Client: Which surface of the target does this nanobody cover?

Consultant: It covers a mostly helical face of an acyl carrier protein from Nocardia, along with adjoining loops, where acidic side chains lie beside nonpolar patches. All structures and binding outcomes here are computer predictions, not measurements.

Client: The target sequence is: MRTLVLAQQGALVVDWLTARVADHLDRSARDIDPTLPLAELGLDSVSAVNICGEIEDEWDLDLDPTIVFEYPTILDLAVYITDQVADRLGLAA

The starting nanobody is: EVQLVESGGGLVQPGGSLTLSCAASGSTFNIKLIAWYRQAPGKKRELVAGIKSSGRTFYMDSVKGRFTISRDNAKNSVYLQMNSLRAEDTAVYYCAARLRRSSPSSRVQFYWGQGTLVTVSS

In silico complex, binder last:
Amino acid sequence: MRTLVLAQQGALVVDWLTARVADHLDRSARDIDPTLPLAELGLDSVSAVNICGEIEDEWDLDLDPTIVFEYPTILDLAVYITDQVADRLGLAA
Amino acid sequence: EVQLVESGGGLVQPGGSLTLSCAASGSTFNIKLIAWYRQAPGKKRELVAGIKSSGRTFYMDSVKGRFTISRDNAKNSVYLQMNSLRAEDTAVYYCAARLRRSSPSSRVQFYWGQGTLVTVSS
């Protein structure tokens, strides 16, 4: 049960992040490869910190904005965000 | 409306120090974060360091251990103490403030200062 809940949340976060990155790059979400580093997708550090702020507002988190450089792909960020949401909600294993 | 004024830039030799300040005015109640960015000639503007309304500070690896952020709430000011300066720190430094979104559909927006030039040259 806990693993399935976290996997479902992670998939939602990936979709959300992909859409936000696509919007900041003025591209279609379907053209965004979530396995590539954000810098390789063309995202600059201002947009990355803006996305971090959007993550905080969307999931009511308090994040270190430098995490977008420590978890540099959409997939890496989604795992990190999913773990942070689980911790805030008391679902962490 | 938020207005930001940077000061403290100048010319310094490698290994030297400078203190930048960022004075905020206007509707400062909703500021969630004040950050320093820098832009070297021909480069994109990049994050340097910042402080959140909670008091949490953060630093990019390139400046960690050399730069320190502090805040004076009475003056609505944030300071960037820059030590052990290197030639690669040469840039125009901007402070920026991110405010709380007014609604879920609003975009997160930054307010920017005019910038202050830091030149590190031997």

Numbering runs sequentially along each chain, not by an antibody scheme, and each variant is compared with the reference, the best design so far. What happens with binder substitutions p.Phe58Tyr and p.Arg98Tyr?

Consultant: Phe58 in CDR2 rests on target Pro65 and Thr66, while Arg98 in CDR3 lies against target Gly53 and forms salt bridges with Glu56 and Asp57. The pair is predicted to be severely damaging. No reliable pose emerges, so lost charge pairing is only a possible cause, and neither substitution can be singled out.

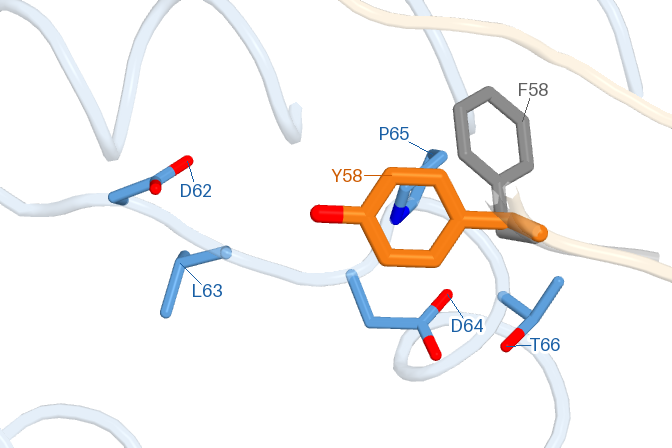
The p.Phe58Tyr site is shown near target Pro65 and Thr66, with the old side chain gray, the new one orange and target residues blue. The close-ups each come from a single predicted structure, whose polar contacts are dashed; only those that persist from model to model count as bonds in the text.

Client: What about p.Pro104Tyr with p.Phe110Leu?

Consultant: Both are in CDR3, where Pro104 has no stable contact and Phe110 leans on target Asn50. Computed binding goes up, making this the reference. Tyr104 finds no steady partner here, and Leu110 only grazes target Val46 and Asn50, so the contacts leave the gain unexplained.

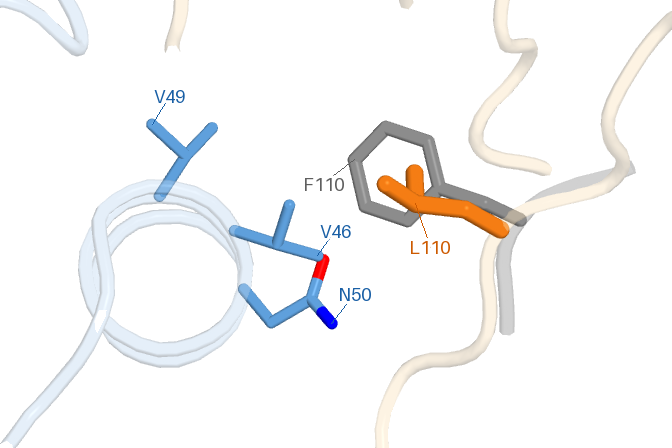
Substitution p.Phe110Leu appears beside target Val46, Val49 and Asn50.

Client: And p.Leu33Val?

Consultant: Leu33 in CDR1 brushes target Pro65. The variant is a better predicted binder and is carried forward. Valine makes no lasting contact, but binder Lys52 now meets target Pro65, and binder Arg101 gains a salt bridge to target Asp57. A smaller side chain may let its neighbours settle.

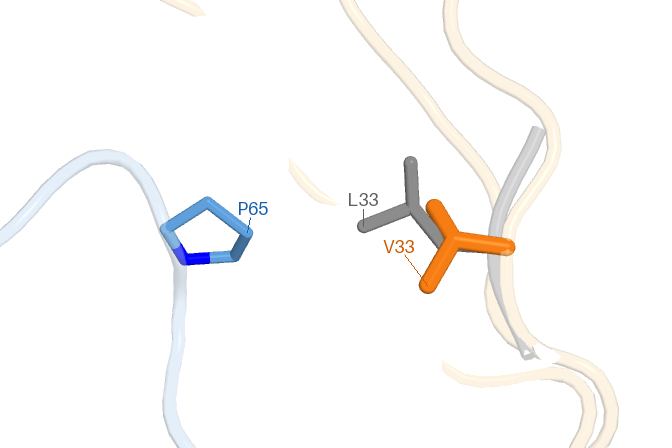
Substitution p.Leu33Val is drawn with target Pro65.

Client: How do p.Arg107Tyr and p.Val108Thr fare together?

Consultant: In CDR3, Arg107 pairs with target Asp23 and Asp26, bonds to the Asp23 backbone and touches His24, close to the like-charged Arg20. Val108 nestles against target Asn50, Gly53 and Glu54, with a backbone hydrogen bond to Glu54. The pair is predicted to be tolerated, without gain, so the reference stays. Tyr107 packs against and hydrogen bonds to Asp23, Thr108 disengages, and binder Arg98 and Arg101 lose salt bridges to target Glu56 and Asp57, respectively. Relief of repulsion from Arg20 might offset these losses.

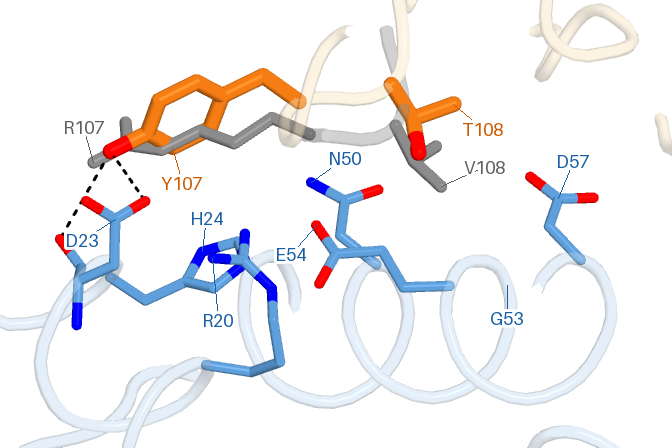
Substitutions p.Arg107Tyr and p.Val108Thr appear with target Arg20, Asp23, Asn50 and Glu54.

Client: What follows from p.Lys52Phe plus p.Val108Ser?

Consultant: Lys52 in CDR2 bridges target Glu56 and Asp62, hydrogen bonds to the Leu63 backbone and touches Pro65. Val108 sits on target Asn50, Gly53 and Glu54. This variant is expected to be a far weaker binder. It docks differently, with Phe52 on target Phe69 and Glu70, and Ser108 without a steady partner. Either substitution could contribute.

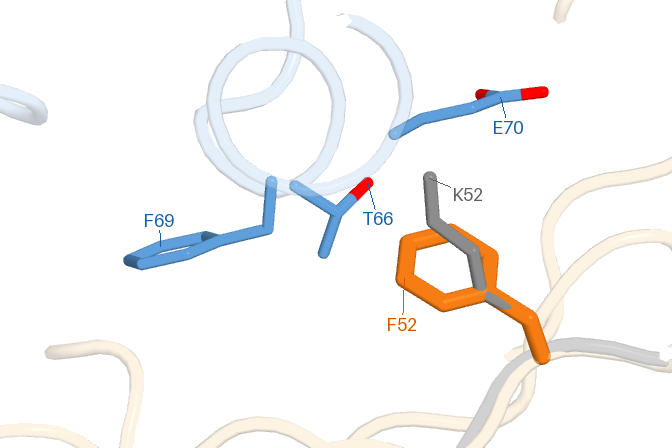
Substitution p.Lys52Phe is shown near target Phe69 and Glu70, with the old binder laid onto the new pose.

Client: And p.Lys52Phe alone?

Consultant: It removes the same lysine from between target Glu56 and Asp62, and computed binding drops sharply, so this substitution suffices for a large loss. The pose shifts, bringing Phe52 to target Phe69 and Glu70. Binder Arg56 loses contact with target Asp64 and the Asp62 backbone, and binder Val108 loses its hydrogen bond. The lysine probably anchors CDR2 at this acidic site.

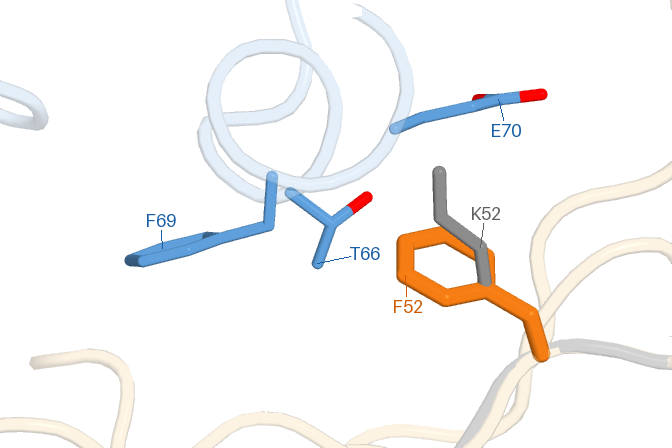
Target Thr66, Phe69 and Glu70 accompany p.Lys52Phe, with the old binder overlaid on the new pose.

Client: What do p.Lys52Glu and p.Phe58Arg do?

Consultant: They replace that salt-bridging lysine and the ring covering target Pro65. Together they are predicted to weaken binding greatly, and the nanobody cannot be placed with confidence. Glutamate may repel the target's acids, and arginine may suit the proline poorly, but these effects are not separated.

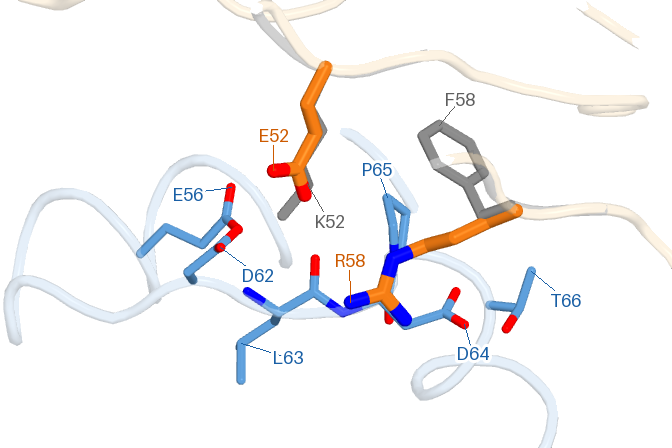
Substitutions p.Lys52Glu and p.Phe58Arg are laid onto the earlier pose, near target Glu56, Asp62 and Pro65.

Client: How about p.Lys52Gly?

Consultant: This deletes the side chain reaching target Glu56, Asp62, Leu63 and Pro65. The result is a much poorer predicted binder. Glycine holds no contact, and binder Arg56 loses its bond to the Asp62 backbone. Since glycine adds neither bulk nor charge, the missing lysine interactions are the likely common cause.

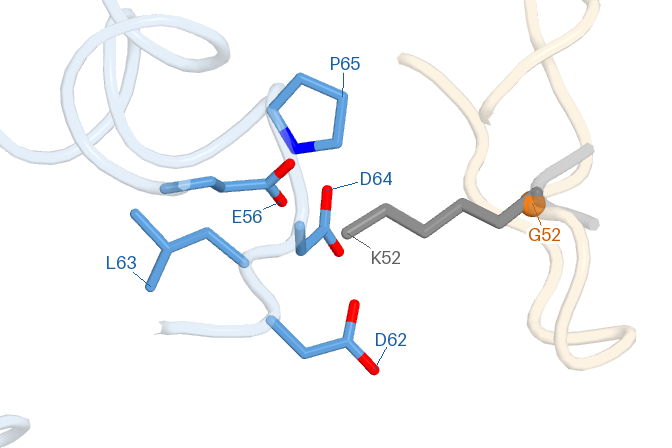
Substitution p.Lys52Gly appears with target Glu56, Asp62 and Pro65.

Client: What is the effect of p.Ser106His?

Consultant: Ser106 in CDR3 skims target Arg20 and Glu54. Computed binding is essentially unchanged, and the reference stands. Histidine lies against Arg20, apparently for little net benefit.

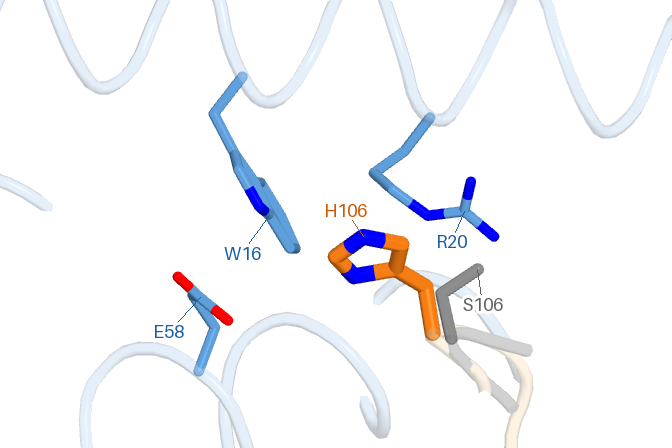
Substitution p.Ser106His is drawn with target Trp16, Arg20 and Glu58.

Client: And p.Arg98Ser?

Consultant: Arg98 reaches over target Gly53 to Glu56 and Asp57. Its replacement is predicted to be damaging. Serine makes only glancing contact with target Asn50, while binder Val108 loses its packing there and its bond to target Glu54. Arginine plausibly supplies both complementary charge and support for CDR3.

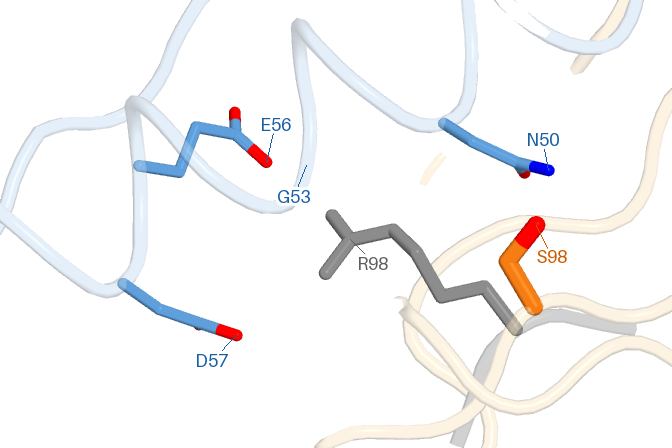
Substitution p.Arg98Ser appears with target Asn50, Gly53, Glu56 and Asp57.

Client: What about p.Arg101His?

Consultant: Arg101 in CDR3 lies against target Asp57 in a salt bridge. The substitution is predicted to be tolerated, though it is not kept. Histidine hardly reaches Asp57, but binder Ser106 gains a hydrogen bond to target Arg20, which may compensate.

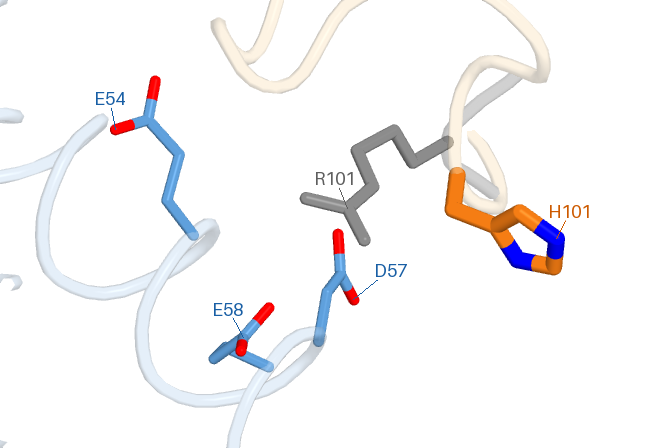
Substitution p.Arg101His is shown beside target Glu54, Asp57 and Glu58.

Client: How does p.Ser106Ala compare with the reference?

Consultant: The serine has only faint contact with target Arg20 and Glu54. Alanine is predicted to strengthen binding, and this variant becomes the reference. It has no persistent contact of its own, so the interface offers no direct explanation.

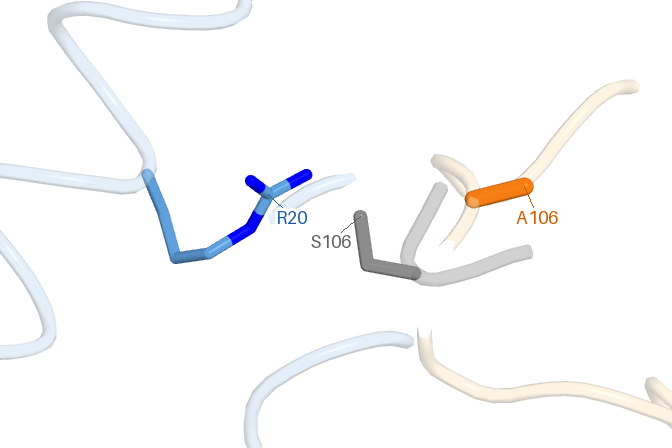
Substitution p.Ser106Ala is drawn with target Arg20.

Client: What happens with p.Lys52Phe and p.Tyr104Pro?

Consultant: Lys52 still bridges target Glu56 and Asp62, and in this reference Tyr104 rests on target Asp57. Computed binding goes down steeply. Phe52 retains only target Pro65, and Pro104 has no stable partner. Binder Arg56 leaves target Asp64, and binder Arg107 leaves target His24 and Asp26. New contacts from binder Lys32 to target Glu56 and binder Phe58 to target Asp64 apparently cannot compensate.

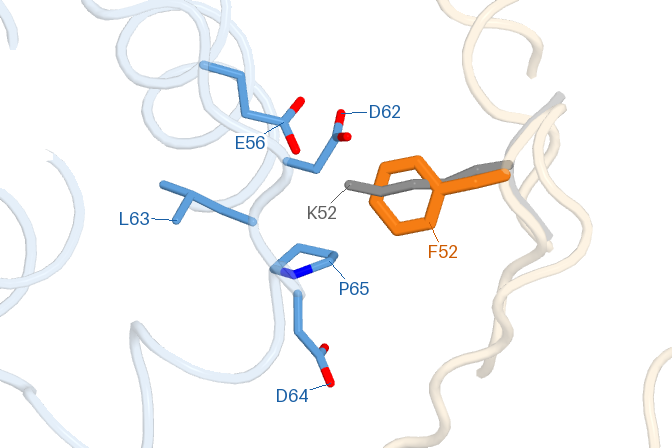
Substitution p.Lys52Phe appears with target Glu56, Asp62 and Pro65.

Client: And p.Tyr104Pro by itself?

Consultant: This returns the tyrosine on target Asp57 to the starting proline. The variant is expected to be a weaker binder, though the loss is smaller than with p.Lys52Phe included. Proline makes no steady contact, suggesting that tyrosine helps through packing or loop shape.

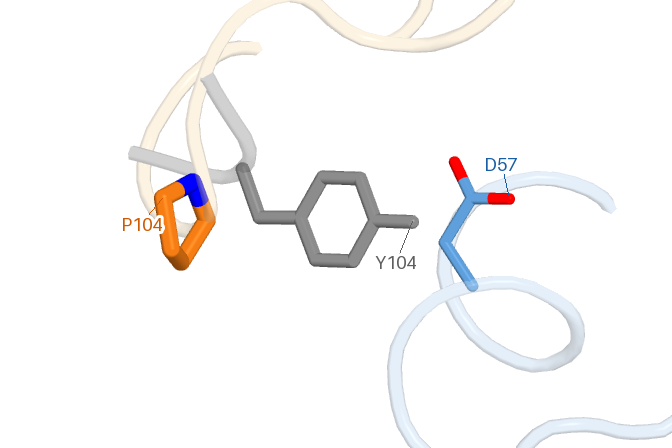
Substitution p.Tyr104Pro is shown with target Asp57.

Client: What about p.Gln109Tyr with p.Leu110Asn?

Consultant: In CDR3, Gln109 has no regular partner, while Leu110 sits against target Asn50. This is a poorer predicted binder. Tyr109 stays unengaged, and Asn110 hydrogen bonds to Asn50. That bond may not repay the lost packing, although the tyrosine could also be responsible.

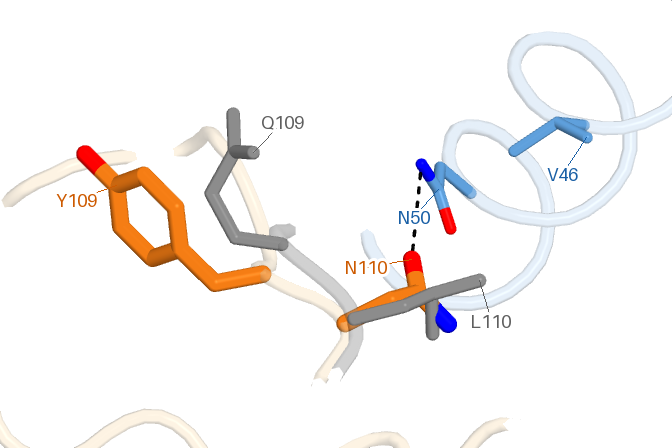
Substitutions p.Gln109Tyr and p.Leu110Asn appear with target Val46 and Asn50.

Client: And p.Val108Ile with p.Leu110Ser?

Consultant: Both original residues touch target Asn50, and Val108 also meets target Gly53 and Glu54. The combination is predicted to be highly damaging. Ile108 preserves valine's contacts, Ser110 hydrogen bonds to Asn50, and binder Lys32 loses a salt bridge to target Asp57. Losing nonpolar bulk at 110 is again a plausible cause, but is not isolated.

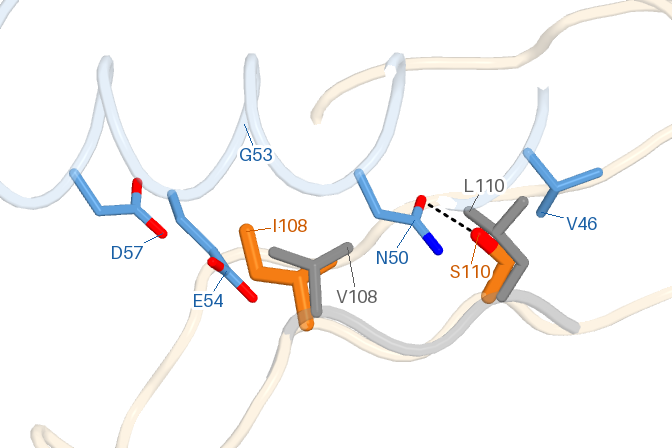
Substitutions p.Val108Ile and p.Leu110Ser are drawn with target Asn50, Gly53 and Glu54.

Client: Which design is best overall?

Consultant: The one carrying p.Leu33Val, p.Pro104Tyr, p.Ser106Ala and p.Phe110Leu is a far better predicted binder than the start, with a confidently modelled interface. Its sequence is: EVQLVESGGGLVQPGGSLTLSCAASGSTFNIKVIAWYRQAPGKKRELVAGIKSSGRTFYMDSVKGRFTISRDNAKNSVYLQMNSLRAEDTAVYYCAARLRRSSYSARVQLYWGQGTLVTVSS

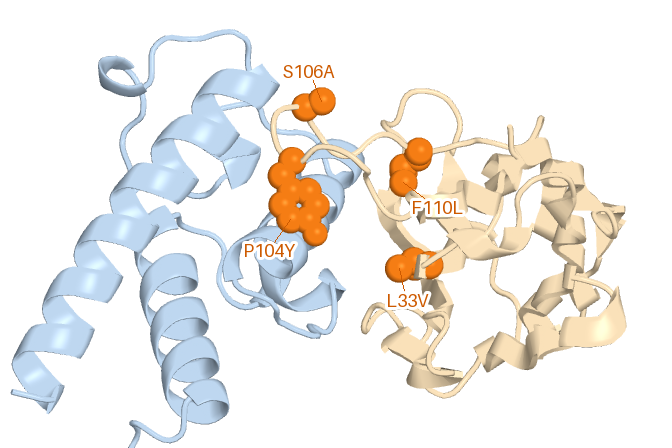
The whole complex shows the target in pale blue, the binder in pale orange and side chains differing from the start as orange spheres.

Client: What does this target want from a binder?

Consultant: The predictions favor positive side chains facing its acidic patch, above all binder Lys52 between target Glu56 and Asp62, with binder Arg98 nearby. Binder Arg101 and Arg107 appear more replaceable. They also favor valine at binder position 33, tyrosine at 104 and alanine at 106. Nonpolar packing by binder Phe58 on target Pro65, and by binder Val108 and Leu110 around target Asn50, looks useful, though the evidence comes from paired substitutions. The framework, never varied, covers target Val46, Val49 and Phe69, largely through binder Tyr37, Leu47, Met60 and Trp112. The predictions argue against replacing Lys52, shortening Arg98 to serine, restoring proline at 104 and, less certainly, putting a small polar residue at 110.